Reading a minibinder design series against a DUF1801 domain protein, one substitution at a time

The target is a DUF1801 domain-containing protein from Actinomycetes, and the sequence used may be just one domain of it. The binder is a 64-residue minibinder.

Target sequence: MTADPQTVEGYFAALPEATRTALQEVRSTLHDAIPGAQEKISYGIPTLTLRGRNVVSFAGWAKHLSIYPIPAAPEGSELAQRLEAHRSGRGTLKFPLSEPVPLDLVRAVGVLFADQAAGTDPLS
Starting binder sequence: SEEEKEIVDDLKDDLIYVLIFGDAEEMISLIEELEKVKEEFKNSEYPETVIEFIEMVKEKYANQ

The site on the target mixes several surfaces. Strands supply S42, I45, T47, N54, V55, V56, S57, H64, S66, Y68 and K94, while loops supply Y43, W61, P69, S88, G89, R90, G91 and T92. So there are greasy and aromatic patches, small polar groups, and positive charge at R90 and K94.

The starting binder meets this site mostly with helix 1. Its D13 hydrogen-bonds to the target's W61, H64, S66 and Y68, its D10 forms a salt bridge with K94, and its I16, L19, I20 and F21 lie against the greasier parts. Helix 2 adds S29, L30 and E33, all at the target's R90. At the start of helix 1, E2 and E6 pair with the target's K63.

All the structures, and all the gains, losses and ties below, are computed estimates, not measurements. Whether any of these designs really binds is unknown. Each step changes the baseline, meaning the best design so far, and a substitution is carried forward only if the new design ranks higher.

Step 1 is F21R, near the end of the binder's helix 1. It comes out level with the baseline in the prediction, so F21 stays. F21 touches the target's N54, V55, V56, S57, Y68 and P69, and R21 holds none of these steadily. Elsewhere, the binder's I20 gains contact with Y68 and its E26 gains a salt bridge with R90. Those gains may offset the lost greasy contact, though that is an inference.

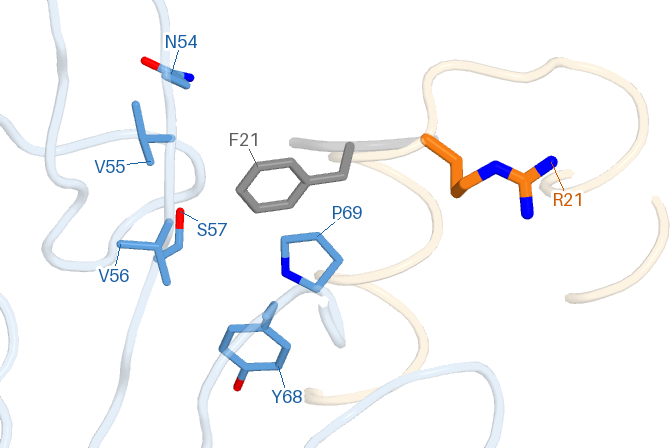
Close-up of F21R, with the old side chain in gray, the new one in orange and the target's N54, V55, V56, S57, Y68 and P69 in blue. In every panel, a dashed line is a polar contact in that particular model; the text goes by what most predictions agree on, which may be fewer bonds.

Step 2 is L30H, on the binder's helix 2. This is a poorer predicted binder than the baseline, and L30 is kept. L30 rests against the target's R90; H30 does too, and adds a hydrogen bond to it. On paper that looks like an improvement, so the contacts at this position don't explain the loss. Away from it, the binder's E6 loses K63 and D9 loses its hydrogen bond to the backbone of A62.

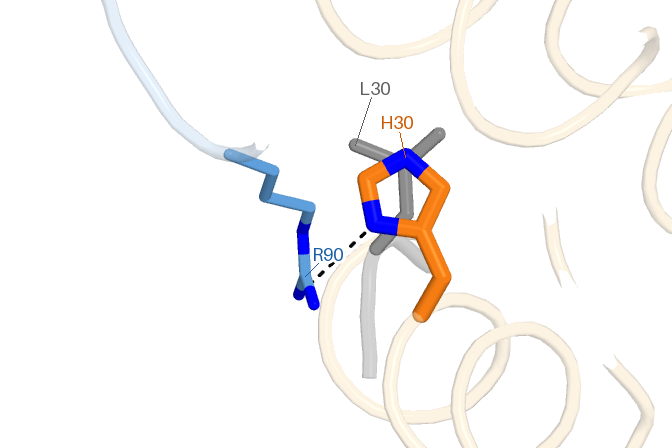
Close-up of L30H beside the target's R90.

Step 3 is D13P, in the middle of helix 1. Predicted binding is weaker, and D13 stays. D13 hydrogen-bonds to the target's W61, H64, S66 and Y68, and also touches T92. P13 keeps only contact with W61. The likely reason is that proline's side chain is nonpolar and cannot replace those hydrogen bonds. A new salt bridge between the binder's D14 and the target's R90 does not make up the difference.

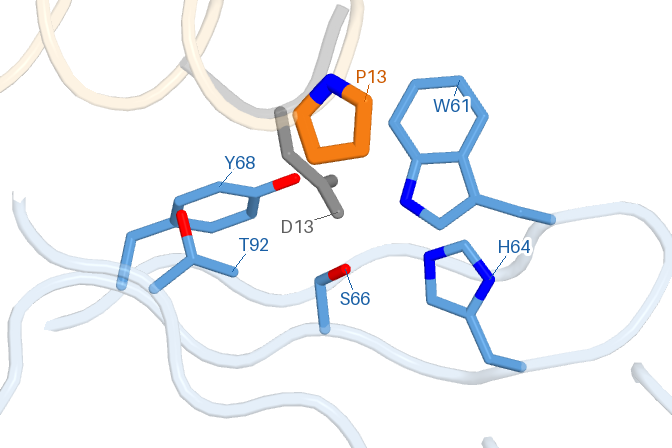
Close-up of D13P with the target's W61, H64, S66, Y68 and T92.

Step 4 is Y17H, one helical turn after D13. It ranks higher than the baseline, so H17 is carried forward. Y17 and H17 touch the same three target residues, P69, R90 and G91, so the position's own contacts don't account for the gain. Around it, D14 picks up a salt bridge with R90 and I16 reaches the target's M1, while E6 lets go of K63 and D9 of W61.

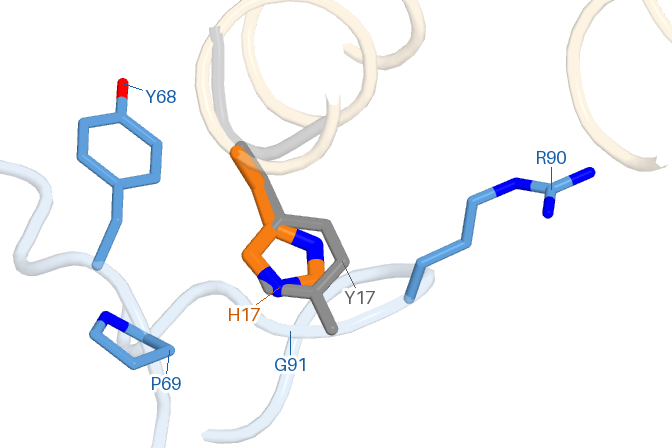
Close-up of Y17H with the target's Y68, P69, R90 and G91.

Step 5 is L30Q, back on helix 2 and now tested alongside H17. The prediction puts it on a par with the baseline, and L30 remains. Q30 swaps greasy contact with the target's R90 for a hydrogen bond to it. Meanwhile D14 loses all its contacts with R90, including the salt bridge. One polar interaction with R90 may simply be standing in for another.

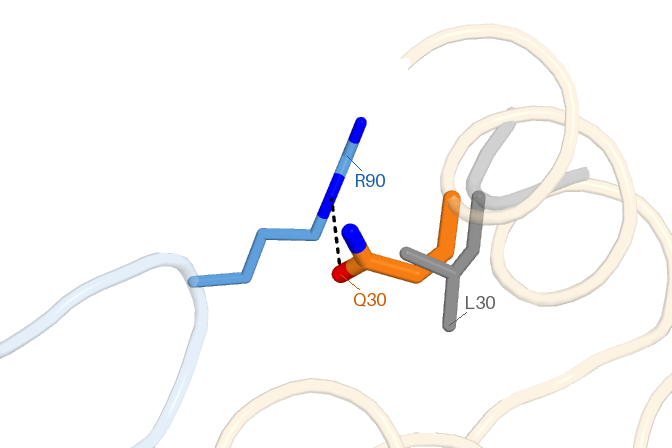
Close-up of L30Q beside the target's R90.

Step 6 is D14Y, on helix 1. It falls far behind the baseline in the prediction, and D14 stays. D14 has a salt bridge with the target's R90 and a hydrogen bond to that residue's backbone; Y14 only rests against it. The binder's D10 also loses its salt bridge with K94, and D13 loses its hydrogen bonds to W61 and H64. A plausible reason is that tyrosine is bulkier and has no negative charge to offer R90.

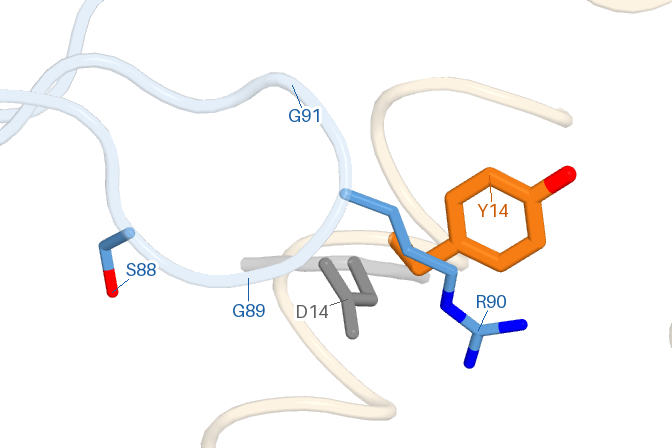
Close-up of D14Y with the target's S88, G89, R90 and G91.

Step 7 combines D13A, D14Q, F21W and E33T. The result is a large predicted loss, and none of the four is kept. A13 loses the side-chain hydrogen bonds, though its backbone now makes one to the target's Y68. Q14 only grazes G89 and T92, T33 has no steady contact, and W21 still covers V56, S57, Y68 and P69. Both salt bridges to R90, from D14 and E33, are gone. Losing three acids beside a basic patch is a reasonable suspect, but the step can't say which substitution does the harm.

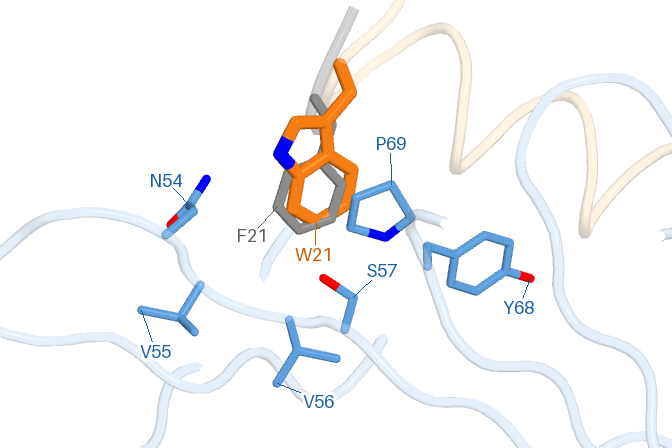
Close-up of F21W with the target's N54, V55, V56, S57, Y68 and P69.

Step 8 combines D10E, D13E, H17Y and L30F. The combination is a poorer predicted binder, so the baseline is unchanged. E13 keeps all four of D13's hydrogen bonds, Y17 keeps the contacts of H17, and F30 still lies on the target's R90. The visible losses are the salt bridge from position 10 to K94 and the one from D14 to R90, although E26 gains one to R90. Glutamate carries the same charge as aspartate but is longer, which may not suit position 10. The blame can't be divided among the four.

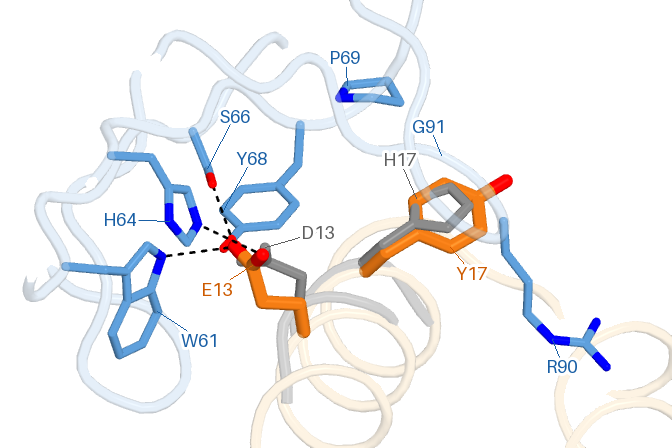
Close-up of D13E and H17Y with the target's W61, H64, S66, Y68, P69, R90 and G91.

Step 9 is K12R, on helix 1 facing the target's W61. It comes out ahead in the prediction, and R12 joins H17 in the baseline. Both K12 and R12 rest against W61, and no other contact changes, so the contacts don't show where the gain comes from. Arginine's larger, flat end group may cover an aromatic ring better than lysine's, but that is only an inference.

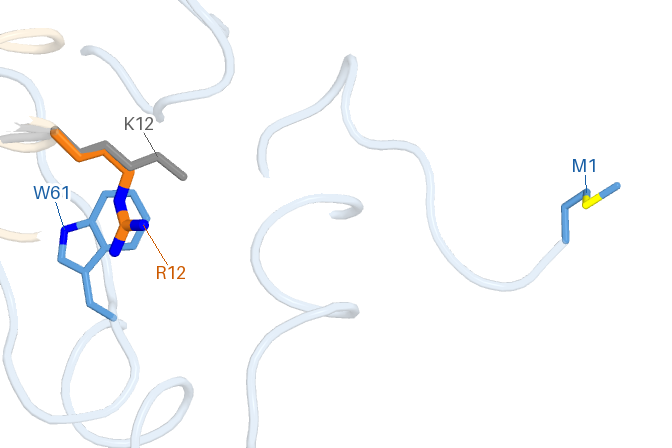
Close-up of K12R with the target's M1 and W61.

Step 10 is H17Y, which on its own undoes step 4. Predicted binding is essentially unchanged, and H17 stays. Y17 again touches the target's P69, R90 and G91, just as H17 does. Both side chains are flat and aromatic, which may be why they are interchangeable here. The advantage histidine showed in step 4 does not reappear as a penalty once R12 is present.

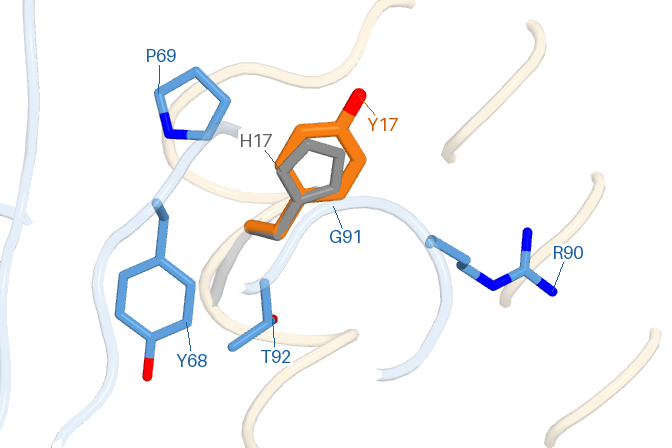
Close-up of H17Y with the target's Y68, P69, R90, G91 and T92.

Step 11 is R12L, at the position changed in step 9. It ranks about even with the baseline, and R12 is retained. L12 still rests on the target's W61, and D9 and D13 now touch W61 as well. E2 gains a salt bridge with K63, while D14 loses its own with R90. Leucine is greasy and suits an aromatic surface, so a positive charge at position 12 does not look essential.

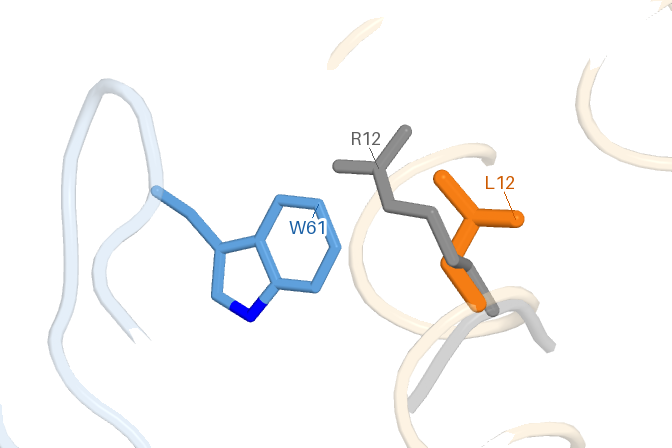
Close-up of R12L beside the target's W61.

Step 12 combines L19H, E26K, L30I and E33N. It ranks far lower than the baseline, and all four are dropped. Before the change, L19 lies on the target's Y43, L30 rests on R90, E33 forms a salt bridge with R90, and E26 sits at its edge. The variant's placement on the target is too uncertain to read new contacts from. Two acids near R90 are lost, one of them to a positive lysine, which may contribute, but nothing here isolates it.

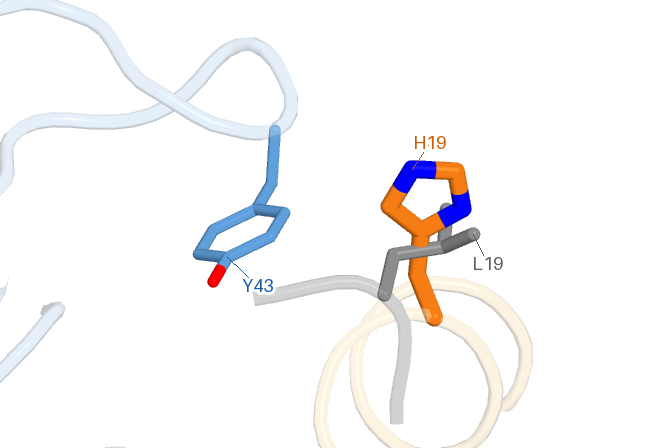
Close-up of L19H beside the target's Y43.

Step 13 is E26R, on helix 2. By itself it brings a large predicted loss, and E26 is kept. E26 only skims the target's R90, and R26 has no steady contact at all. The neighbors change more: D14 loses its salt bridge with R90, and S29 loses its backbone hydrogen bond to R90. The likely reason is like charges repelling, since this puts one arginine near another.

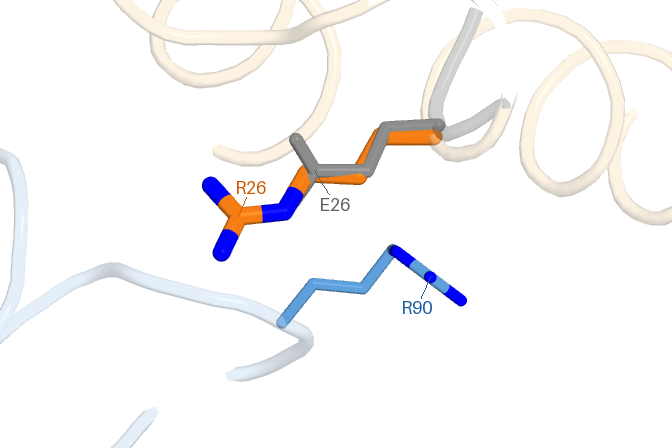
Close-up of E26R beside the target's R90.

Step 14 combines L19I, F21M, S29D and E33L. Predicted binding is much weaker, and the baseline stands. I19 still covers the target's Y43, but M21 keeps only a slight touch on P69. D29 loses both of S29's hydrogen bonds to R90, and L33, being uncharged, loses the salt bridge to R90. I20 also lets go of S42 and N54. With so much lost together, no single substitution can be blamed.

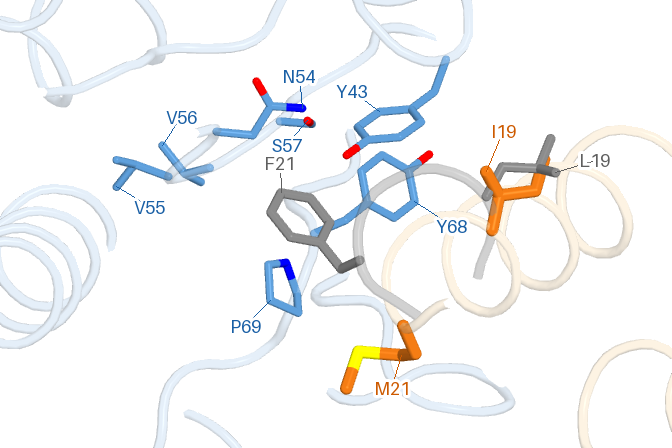
Close-up of F21M and L19I with the target's Y43, N54, V55, V56, S57, Y68 and P69.

Step 15 combines D13F, D14Y, L19V and K60L, the last on helix 3, where K60 just reaches the target's Y43. The group comes out far behind in the prediction, and none is kept. The modelled placement is again too unsure to give reliable new contacts. What can be said is that two acids, with their hydrogen bonds and salt bridge, are replaced by bulky aromatics. That probably matters, given step 6, but the share due to each change is unknown.

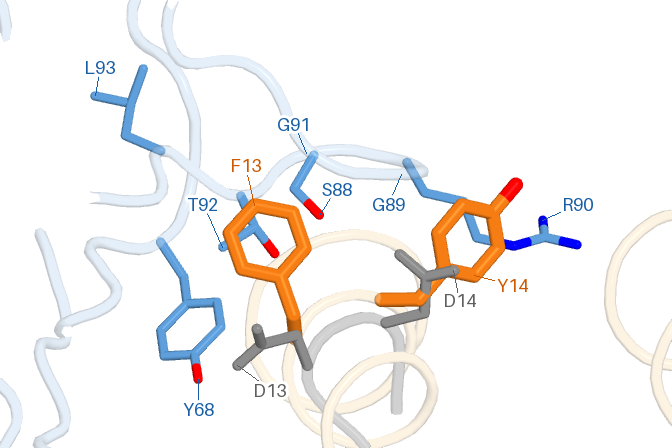
Close-up of D13F and D14Y laid onto the earlier design's pose, with the target's Y68, S88, G89, R90, G91, T92 and L93.

Step 16 is D13L, a single change at the center of helix 1. It is a poorer predicted binder, and D13 stays. L13 touches the target's W61 and T92 but makes none of D13's hydrogen bonds to W61, H64, S66 and Y68. As with proline, a nonpolar side chain probably leaves those polar partners unsatisfied.

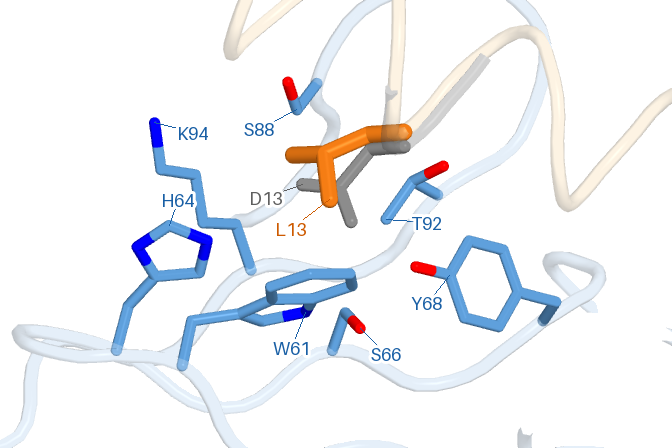
Close-up of D13L with the target's W61, H64, S66, Y68, S88, T92 and K94.

Step 17 combines K5E, H17Y, P47H and E59V. Together they give a predicted gain, and all four are carried forward. Y17 meets the target's P69, R90 and G91 exactly as H17 does, and positions 5, 47 and 59 touch the target neither before nor after. The contacts therefore don't explain the result. H17Y alone was neutral in step 10, so the gain may depend on the other three, but nothing separates them.

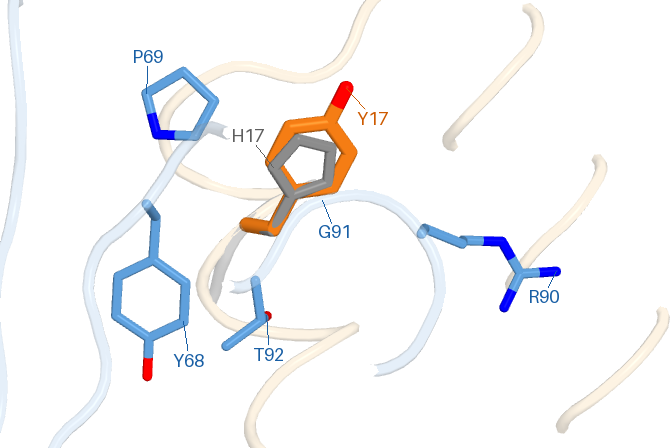
Close-up of H17Y with the target's Y68, P69, R90, G91 and T92.

The design from step 17 is the overall best, and it ranks far higher than the starting binder in the prediction. It differs from the start by K5E, K12R, P47H and E59V; position 17 has gone from Y to H and back to Y.

Final binder sequence: SEEEEEIVDDLRDDLIYVLIFGDAEEMISLIEELEKVKEEFKNSEYHETVIEFIEMVKVKYANQ

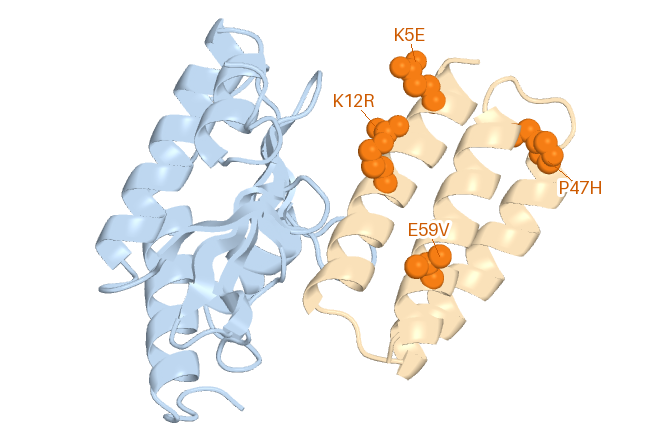
The whole final complex, with the target in pale blue, the binder in pale orange and the side chains that differ from the start as orange spheres.

What does this target want from a binder? The clearest answer the predictions favor is an aspartate at position 13, hydrogen-bonded to the target's W61, H64, S66 and Y68. Proline and leucine each rank lower there on their own, and alanine, glutamate and phenylalanine appear only in groups that lose. Glutamate keeps the hydrogen bonds, so its own effect remains open.

The second theme is negative charge around the target's R90. At position 14, aspartate is favored and tyrosine alone is far worse. Still, D14's salt bridge is absent in steps 5 and 11 at no predicted cost, so that one contact is not the whole story. E33 and S29 also engage R90, but their replacements were only tried in losing groups, so keeping them is the cautious choice. The same goes for D10, which pairs with K94. Position 26 should not be made positive: arginine alone is far worse, and lysine sits in a group that is also far worse.

The greasy and aromatic parts are more forgiving. Position 12 needs a side chain that can cover W61, with arginine ahead of lysine and leucine about equal to arginine. Position 17 takes tyrosine or histidine. Phenylalanine at 21 covers the most surface, yet arginine tied with it in the starting design. L19 on Y43 was only changed in losing groups, so its importance is unproven. Position 30 is unsettled: glutamine ties with leucine, while histidine ranks lower despite its hydrogen bond.

The things to avoid, then, are nonpolar side chains at 13, a bulky aromatic at 14 and positive charge at 26. The changes at 5, 47 and 59 are a reminder that a predicted gain can come with no visible change at the interface, and that such a gain deserves testing one substitution at a time.